Designing a minibinder against a portal protein

A phenylalanine sat midway along a strand of the target, a portal protein, offering a binder both an aromatic ring to cover and a backbone to pair with. A 93-residue minibinder was modelled against this strand and the neighboring helices and loops. Every structure and every effect on binding described here came from computation, and none was measured.

Target sequence: MISSLYKFLNNNPLLVQLIGQNRVFPIFTTDTSKPSLVYNAKSLKAEVSTYEILFSINIIWTNFDTILQIEKILNQLLHFADSSIFCNLDNYIFNSLNAGGTSCIYNPQDKRYEYTINYKITYKEN

Starting binder: GEQLPIIYVYSSSKNAKELIKKALSIPLKEAFGGKEIKFKVKKIKPKIDDPLGDAKGKDLYKVTVKFPDEKEKLLFYSVIDGFAKELKKLENQ

In silico complex, binder last:
């Protein structure tokens, strides 16, 4: 599931138009010329046939208005306003919701904001 | 080809199939610049092992969307939030 989300976000036309292609990274990046989206995932539940993860995206950039534009796009892609709606992605069926707990810090050494958004993703392999 | 986008919707509404079609048509038209995107809505039975939803007292609908090319598949996921909001609005009428 995580690799499918990685590919999905890196190639999504709405994100690519704003920040370029391949700007989503699993841990960190050394390229600071454009906004970076760094993700991590934590397992919340693993039942017989269904899984629940916390998918956290850290947006790293100098311009806060651009960060808010990125957040708007991420919510359009990953906030399914209703838990009764599911989609396929590769061999998975999933729902994704903004779980709250959005945070922002400013890193004065790098002169960048770090803006974290949390998505609760529930999925099953089809 | 690649797998077509599929939406699964649980609903207890009497006219759920009609409401799903209406609710999806609006955000599809907006996202694709008025281009007609064809889709089918079919009522299906949940598998014995219901994968993801609160299925109690609800029917399951499968929505299959046909895209003319691969780039439009990734854009489709931006439609889901608007679809969910519009469907909720129509079901509350």
């Amino acid at each position: 599931m995580i690799s499918s989300l990685y590919k999905f976000l890196n190639n999504n036309p709405l994100l690519v138009q704003l920040i370029g292609q391949n700007r989503v990274f699993p841990i960190f990046t050394t390229d600071t010329s454009k906004p970076s989206l760094v993700y991590n995932a934590k397992s919340l539940k693993a039942e017989v046939s269904t899984y629940e993860i916390l998918f956290s995206i850290n947006i790293i950039w100098t311009n806060f208005d651009t960060i808010l534009q990125i957040e708007k796009i991420l919510n359009q892609l990953l906030h399914f306003a209703d838990s009764s709606i599911f989609c396929n992605l590769d061999n998975y069926i999933f729902n994704s919701l903004n779980a709250g707990g959005t945070s922002c810090i400013y890193n004065p050494q790098d002169k960048r904001y770090e803006y974290t958004i949390n998505y609760k993703i529930t999925y099953k392999e089809n | 080809g690649e797998q077509l986008p599929i939406i699964y919707v649980y609903s207890s509404s009497k006219n759920a199939k009609e409401l799903i079609k209406k609710a999806l048509s609006i955000p599809l038209k907006e996202a694709f610049g008025g281009k007609e995107i064809k889709f089918k809505v079919k009522k299906i039975k949940p598998k014995i092992d219901d994968p993801l939803g609160d299925a109690k007292g609800k029917d399951l609908y499968k929505v299959t969307v046909k895209f003319p090319d691969e780039k439009e598949k990734l854009l489709f996921y931006s439609v889901i939030d608007g679809f969910a909001k519009e469907l909720k609005k129509l079901e509350n009428q």

That phenylalanine was the target's F86. The binder's first strand ran beside it, with I6, Y8 and Y10 making backbone hydrogen bonds to target N88, F86 and S84, while L52 reached it from a loop. On the binder's second helix, L74 and L75 met the target's F8 to L14 region, and Y77 and I80 lay against target C87. Each mutant was made from the best design so far and compared with it. Substitutions always refer to the binder.

The mutant L4→Y/K71→I was about level with the starting design by the score and was not kept. Y4 preserved the hydrogen bond to target N88, as expected of a bond made through the backbone. I71 rested against target P13, which the lysine had only grazed, but the added nonpolar contact brought no net gain.

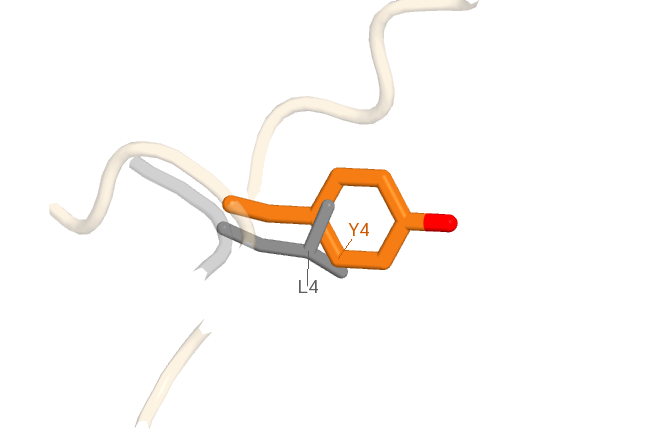
Close-up of L4→Y, with no target residue near enough to draw; in the close-ups, old side chains are gray, new ones orange and target residues blue. Each close-up shows one of several predicted models, with close polar atoms joined by dashes; the description keeps to bonds found in a majority of the models.

Q3→S/I6→L/G53→V/L75→R left the predicted likelihood of binding much the same and was set aside. S3 had no steady contact, and L6 kept its strand pairing with target N88 but lost its other contacts there. V53 gave the binder's loop a side chain against target F86, while R75 touched target P13 in place of L14. Gains and losses may have cancelled.

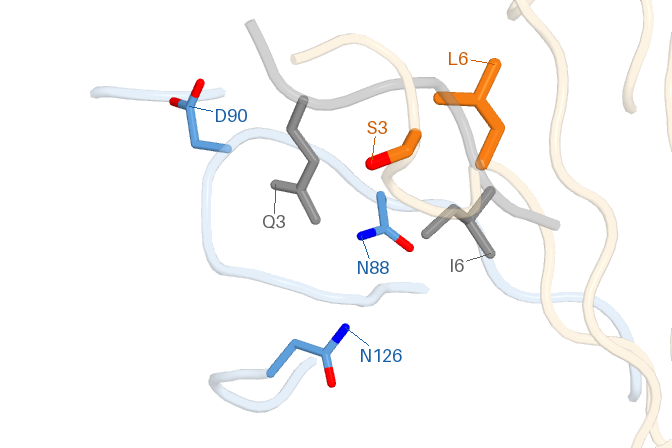
I6→L and Q3→S, shown with target N88, D90 and N126.

With Y77→F/D81→P, the binder was far less likely to bind, by the model, which could not place it reliably. Y77 had lain against target F8 and C87 and hydrogen-bonded to the backbone of N88, a bond that phenylalanine's ring cannot make. Proline at 81 removed a backbone NH within the binder's second helix and may have distorted it. Either substitution could have been responsible.

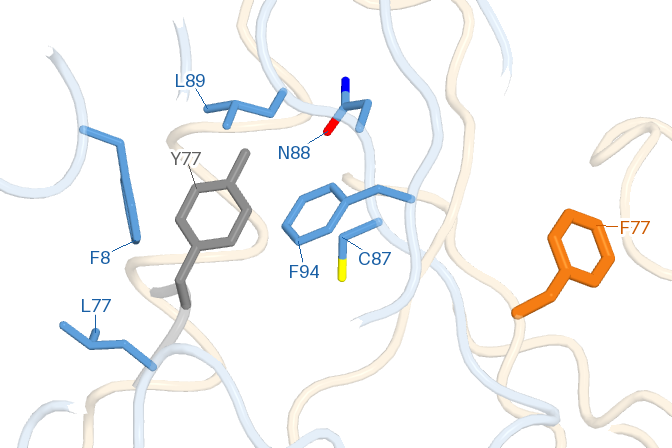
Y77→F laid onto the earlier design's pose, with target F8, C87, N88 and F94.

Q3→Y/L74→H was far inferior by the score and yielded no trustworthy complex. Q3 had only brushed target N88 and D90, whereas L74 had nestled among target F8, N11 and P13, with a backbone hydrogen bond to N12. A polar histidine in that largely nonpolar spot seemed the likelier cause, though it was not tested alone.

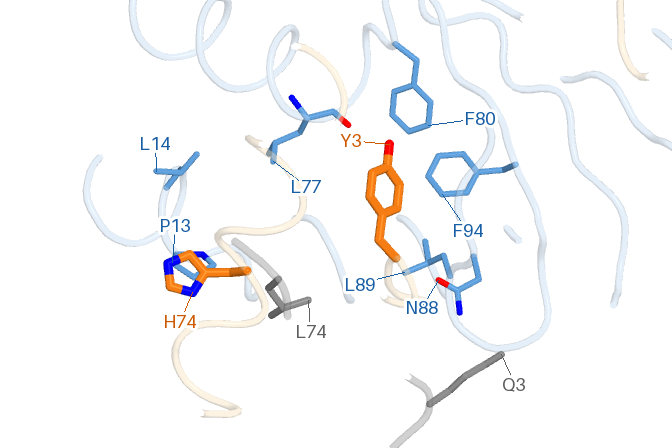
L74→H and Q3→Y laid onto the earlier design's pose, with target P13, L14, N88 and L89 among the residues drawn.

For I6→S/V9→Y/L52→F/Y77→W, the model saw little change, and the starting design stayed. S6 still paired with target N88, Y9 reached target S84 as well as I85, and F52 covered much the same patch around target F86 as the leucine had. W77 lost the tyrosine's hydrogen bond but added target F80 and F94 to its contacts. That bond was therefore apparently dispensable, at least when a larger ring took its place.

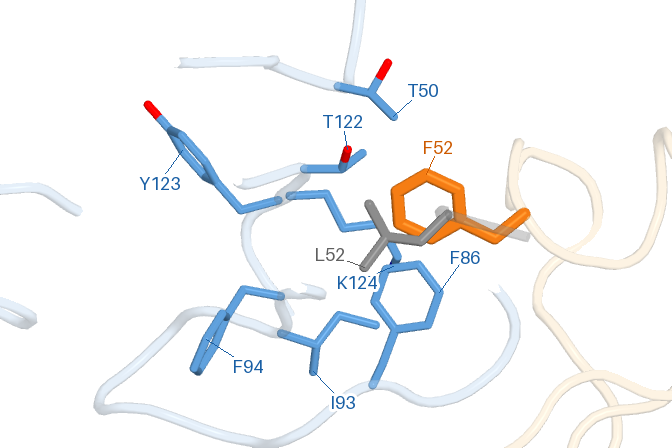
L52→F, shown with target T50, F86, I93, T122 and K124.

The mutant L74→F/A84→V came out inferior by the score. F74 held on to target F8, N11 and N12 but lost P13. V84 touched target D82 and I85 in addition to the alanine's partner, A81. More contact did not mean a better design: both side chains were bulkier, and valine also suits a helix less well than alanine does.

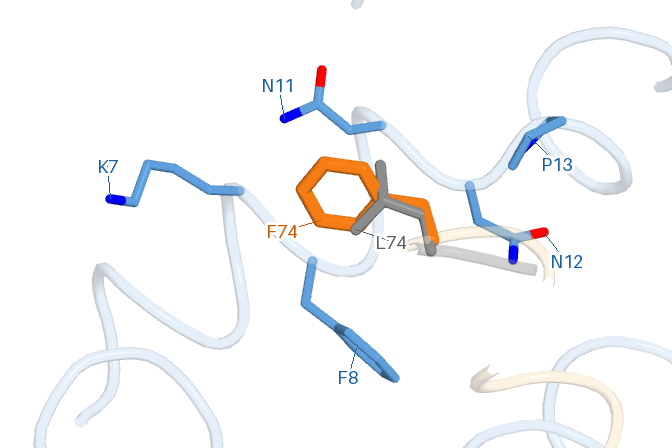
L74→F, shown with target F8, N11, N12 and P13.

I7→L/Y8→S was neither superior nor inferior by the score and was dropped. L7 settled against target C87, which the isoleucine had hardly reached. S8 gave up the tyrosine's contact with target I93 but kept its backbone pairing with F86. Elsewhere, binder D50 gained a salt bridge with target K124, while some backbone bonds to target N88 were rearranged.

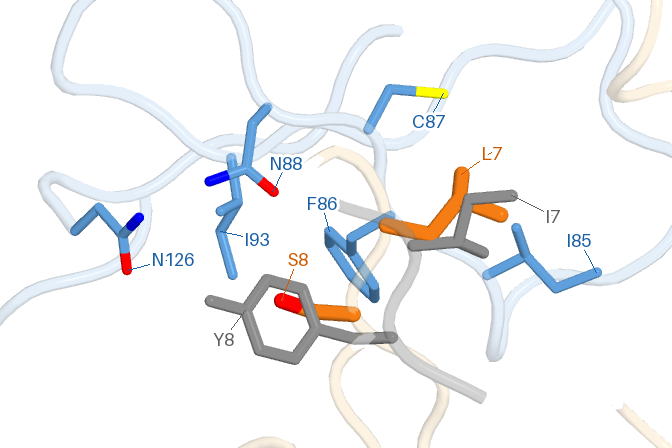
Y8→S and I7→L, shown with target I85, F86, C87, N88 and I93.

E70→L/D81→N made the binder far more likely to bind, by the model, and became the best design so far. Position 70 had no steady target contact before or after. D81 had only skimmed target Q76, H79 and A81, whereas N81 hydrogen-bonded to the backbone of H79. Asparagine's amide can donate a hydrogen bond to a carbonyl, which a charged aspartate cannot, making it a plausible source of the gain. However, both substitutions removed a negative charge, and their effects were not separated.

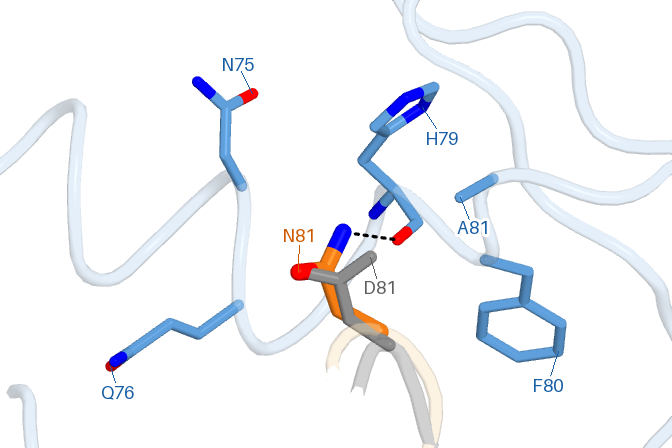
D81→N, shown with target Q76, H79, F80 and A81.

On that background, I7→L/L52→I was superior by the score and was carried forward. L7 again met target C87. I52 stayed on target F86, Y123 and K124 while trading T122 for I93, and binder Y77 picked up target F94. The nonpolar fit may have improved, but since I7→L had earlier been part of a neutral pair, the credit remained uncertain.

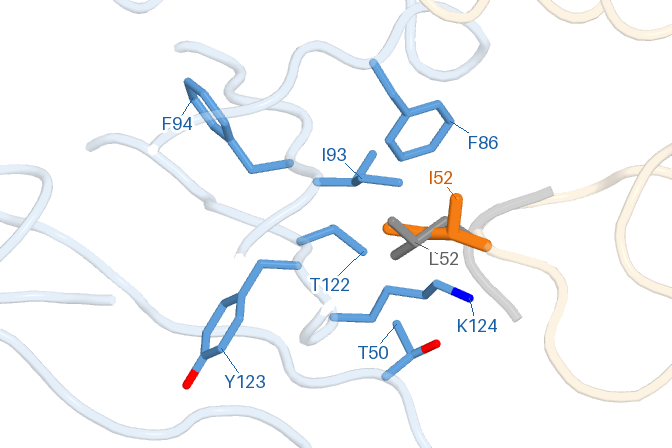
L52→I, shown with target F86, I93, T122, Y123 and K124.

L4→G/I80→F proved far inferior by the score, with no dependable placement on the target. Binder I80 had fitted against target F80 and C87, where a rigid ring may have been too large. Glycine could in principle keep the backbone bond from position 4 to target N88, but its flexibility may have loosened the binder's strand.

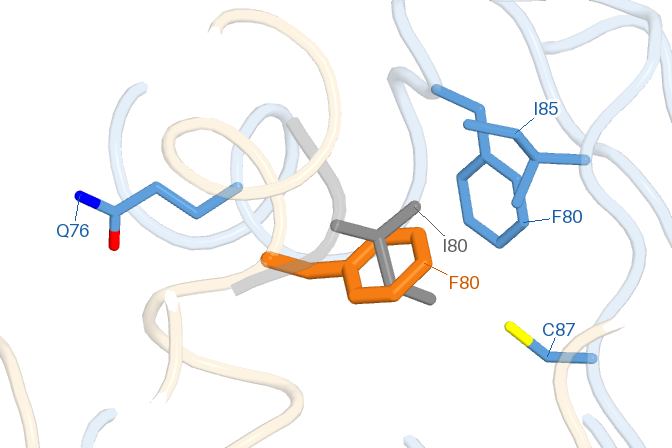
Binder I80→F, shown with target Q76, F80, I85 and C87.

By the model, P5→A/D54→N/S78→A/K88→R was more likely to bind, and it became the best design so far. A5 and A78 remained at the fringe of the interface, and N54 had no steady contact. The clear difference was at binder position 88, where lysine had had no regular partner and arginine formed a salt bridge with target D82 and a hydrogen bond to S84. Its long side chain and guanidinium group suit such double duty, although the other three substitutions may have contributed.

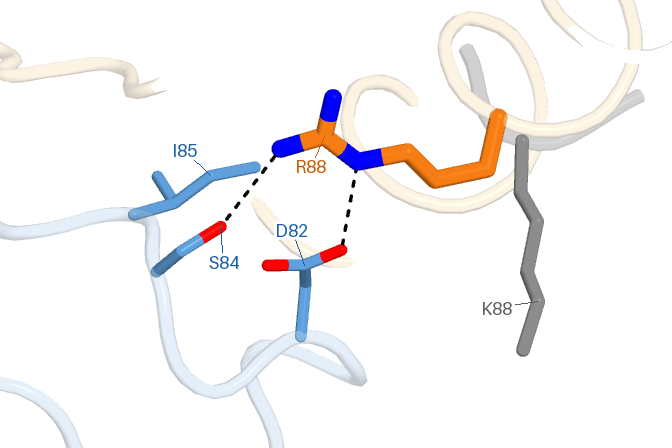
K88→R, shown with target D82, S84 and I85.

L4→I/Y8→S made no appreciable difference by the score and was not adopted. I4 lost the backbone bond to target N88, and S8 again lost target I93 while staying paired with F86. This second neutral result with serine suggested that position 8 served mainly through its backbone.

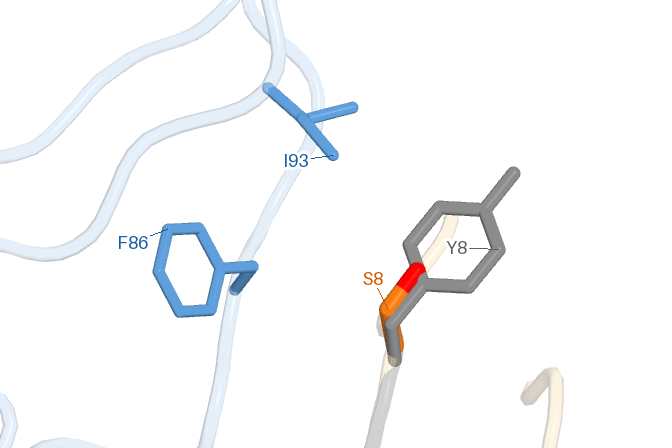
Y8→S, shown with target F86 and I93.

A5→G/L7→R/A78→I/R88→Q left the binder far less likely to bind, by the model, and its position on the target was uncertain. R7 put a charge where leucine had met target C87, and Q88 lacked the charge needed for a salt bridge with target D82. G5 added flexibility, and I78 added bulk near target L14, Q76 and L77. No single cause could be picked out.

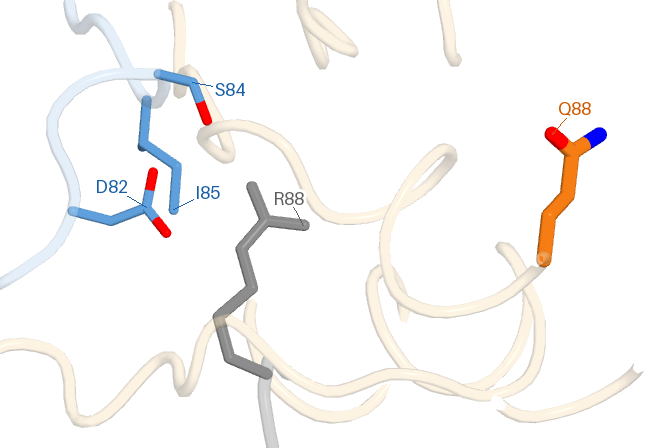
R88→Q laid onto the earlier design's pose, with target D82, S84 and I85.

The mutant L4→M/L75→F/A84→N/R88→W was far inferior by the score. M4 lost the bond to target N88, while F75 touched target P13 and L14 as the leucine had. W88 made no steady contact, forfeiting both of the arginine's polar interactions. N84 pressed against target A81, D82 and I85 and bonded to the backbone of F80, yet binder K85 lost target A81. The missing salt bridge and crowding at position 84 were both plausible causes.

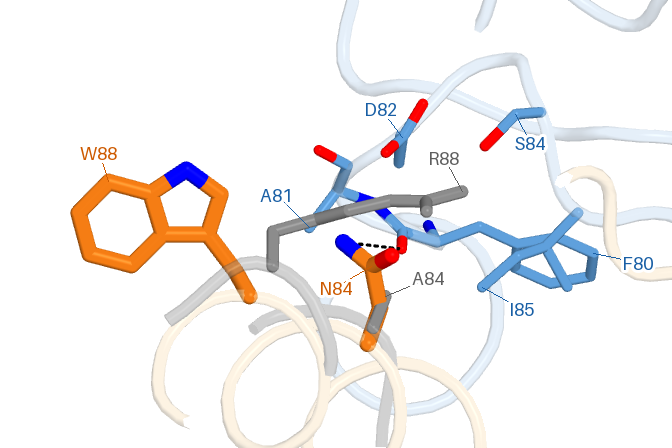
A84→N and R88→W, shown with target F80, A81, D82, S84 and I85.

I52→L/A78→S/N81→D/R88→K, which restored four starting residues, was far less likely to bind, by the model. L52 touched more of the target than the isoleucine now did, and S78 stayed peripheral. D81, however, lay against target Q76 without the bond to H79, and K88 held neither target D82 nor S84. This supported the value of the two polar side chains without isolating either.

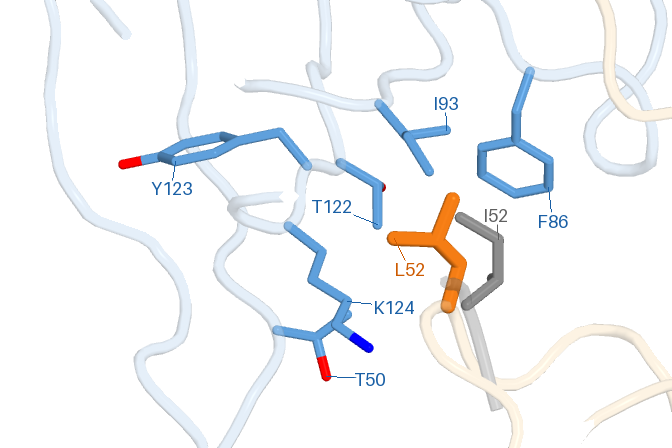
I52→L, shown with target T50, F86, T122, Y123 and K124.

By the score, L4→V/A84→M was far inferior. V4 lost the bond to target N88, but I4 had done so without evident cost, which pointed toward position 84. There, methionine lay against target D82 and I85, and binder K85 again lost target A81. All three larger residues tried at 84 appeared in poorer mutants, suggesting that the helix needed a small side chain to sit close.

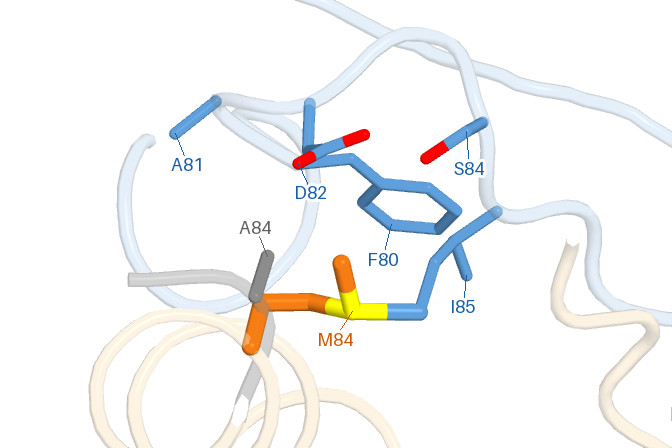
A84→M, shown with target F80, A81, D82, S84 and I85.

P51→I/I80→V was about as likely to bind as the best design so far, by the model, and did not replace it. I51 reached target F86, whereas the proline had only grazed K124. V80 kept target F80 but lost C87. A smaller aliphatic residue thus seemed tolerable at binder position 80, unless the new loop contact masked a cost.

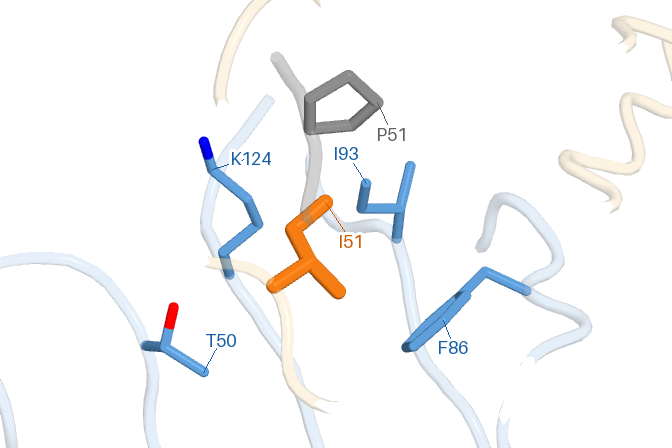
P51→I with the old binder laid onto the new pose, shown with target T50, F86, I93 and K124.

The best design overall carried P5→A/I7→L/L52→I/D54→N/E70→L/S78→A/D81→N/K88→R. It was far superior to the start by the score, and its interface was predicted with confidence.

Final binder: GEQLAILYVYSSSKNAKELIKKALSIPLKEAFGGKEIKFKVKKIKPKIDDPIGNAKGKDLYKVTVKFPDLKEKLLFYAVINGFAKELRKLENQ

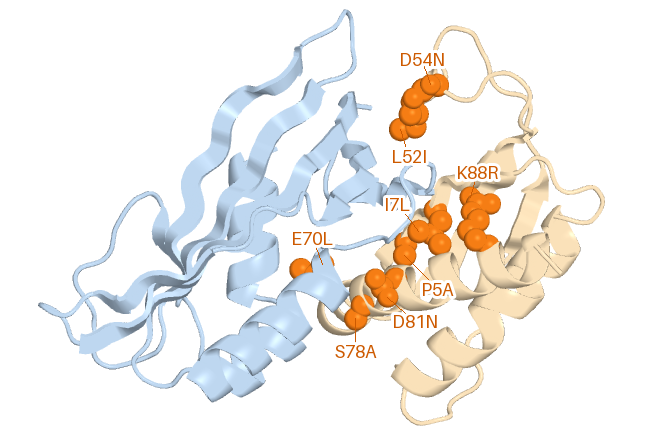
The whole final complex, with the target pale blue, the binder pale orange and side chains that differ from the start as orange spheres.

For this target, the predictions favored a binder strand pairing through positions 6, 8 and 10 with target N88, F86 and S84, with considerable freedom in the side chains at 6 and 8. Around it they favored nonpolar contacts: leucine at 7 against target C87, isoleucine at 52 against F86, leucine at 74 among F8, N11 and P13, tyrosine or tryptophan at 77 against F8, C87 and F94, and isoleucine or valine at 80 against F80. On the polar side, they favored asparagine at 81 for the backbone of target H79 and arginine at 88 for target D82 and S84, with a small alanine at 84 between them.

The predictions weighed against enlarging position 84, giving up N81 or R88, and placing histidine or phenylalanine at 74, phenylalanine at 80, proline at 81, or glycine or a buried charge in the binder's pairing strand. Because every mutant combined substitutions, each of these preferences remained an inference.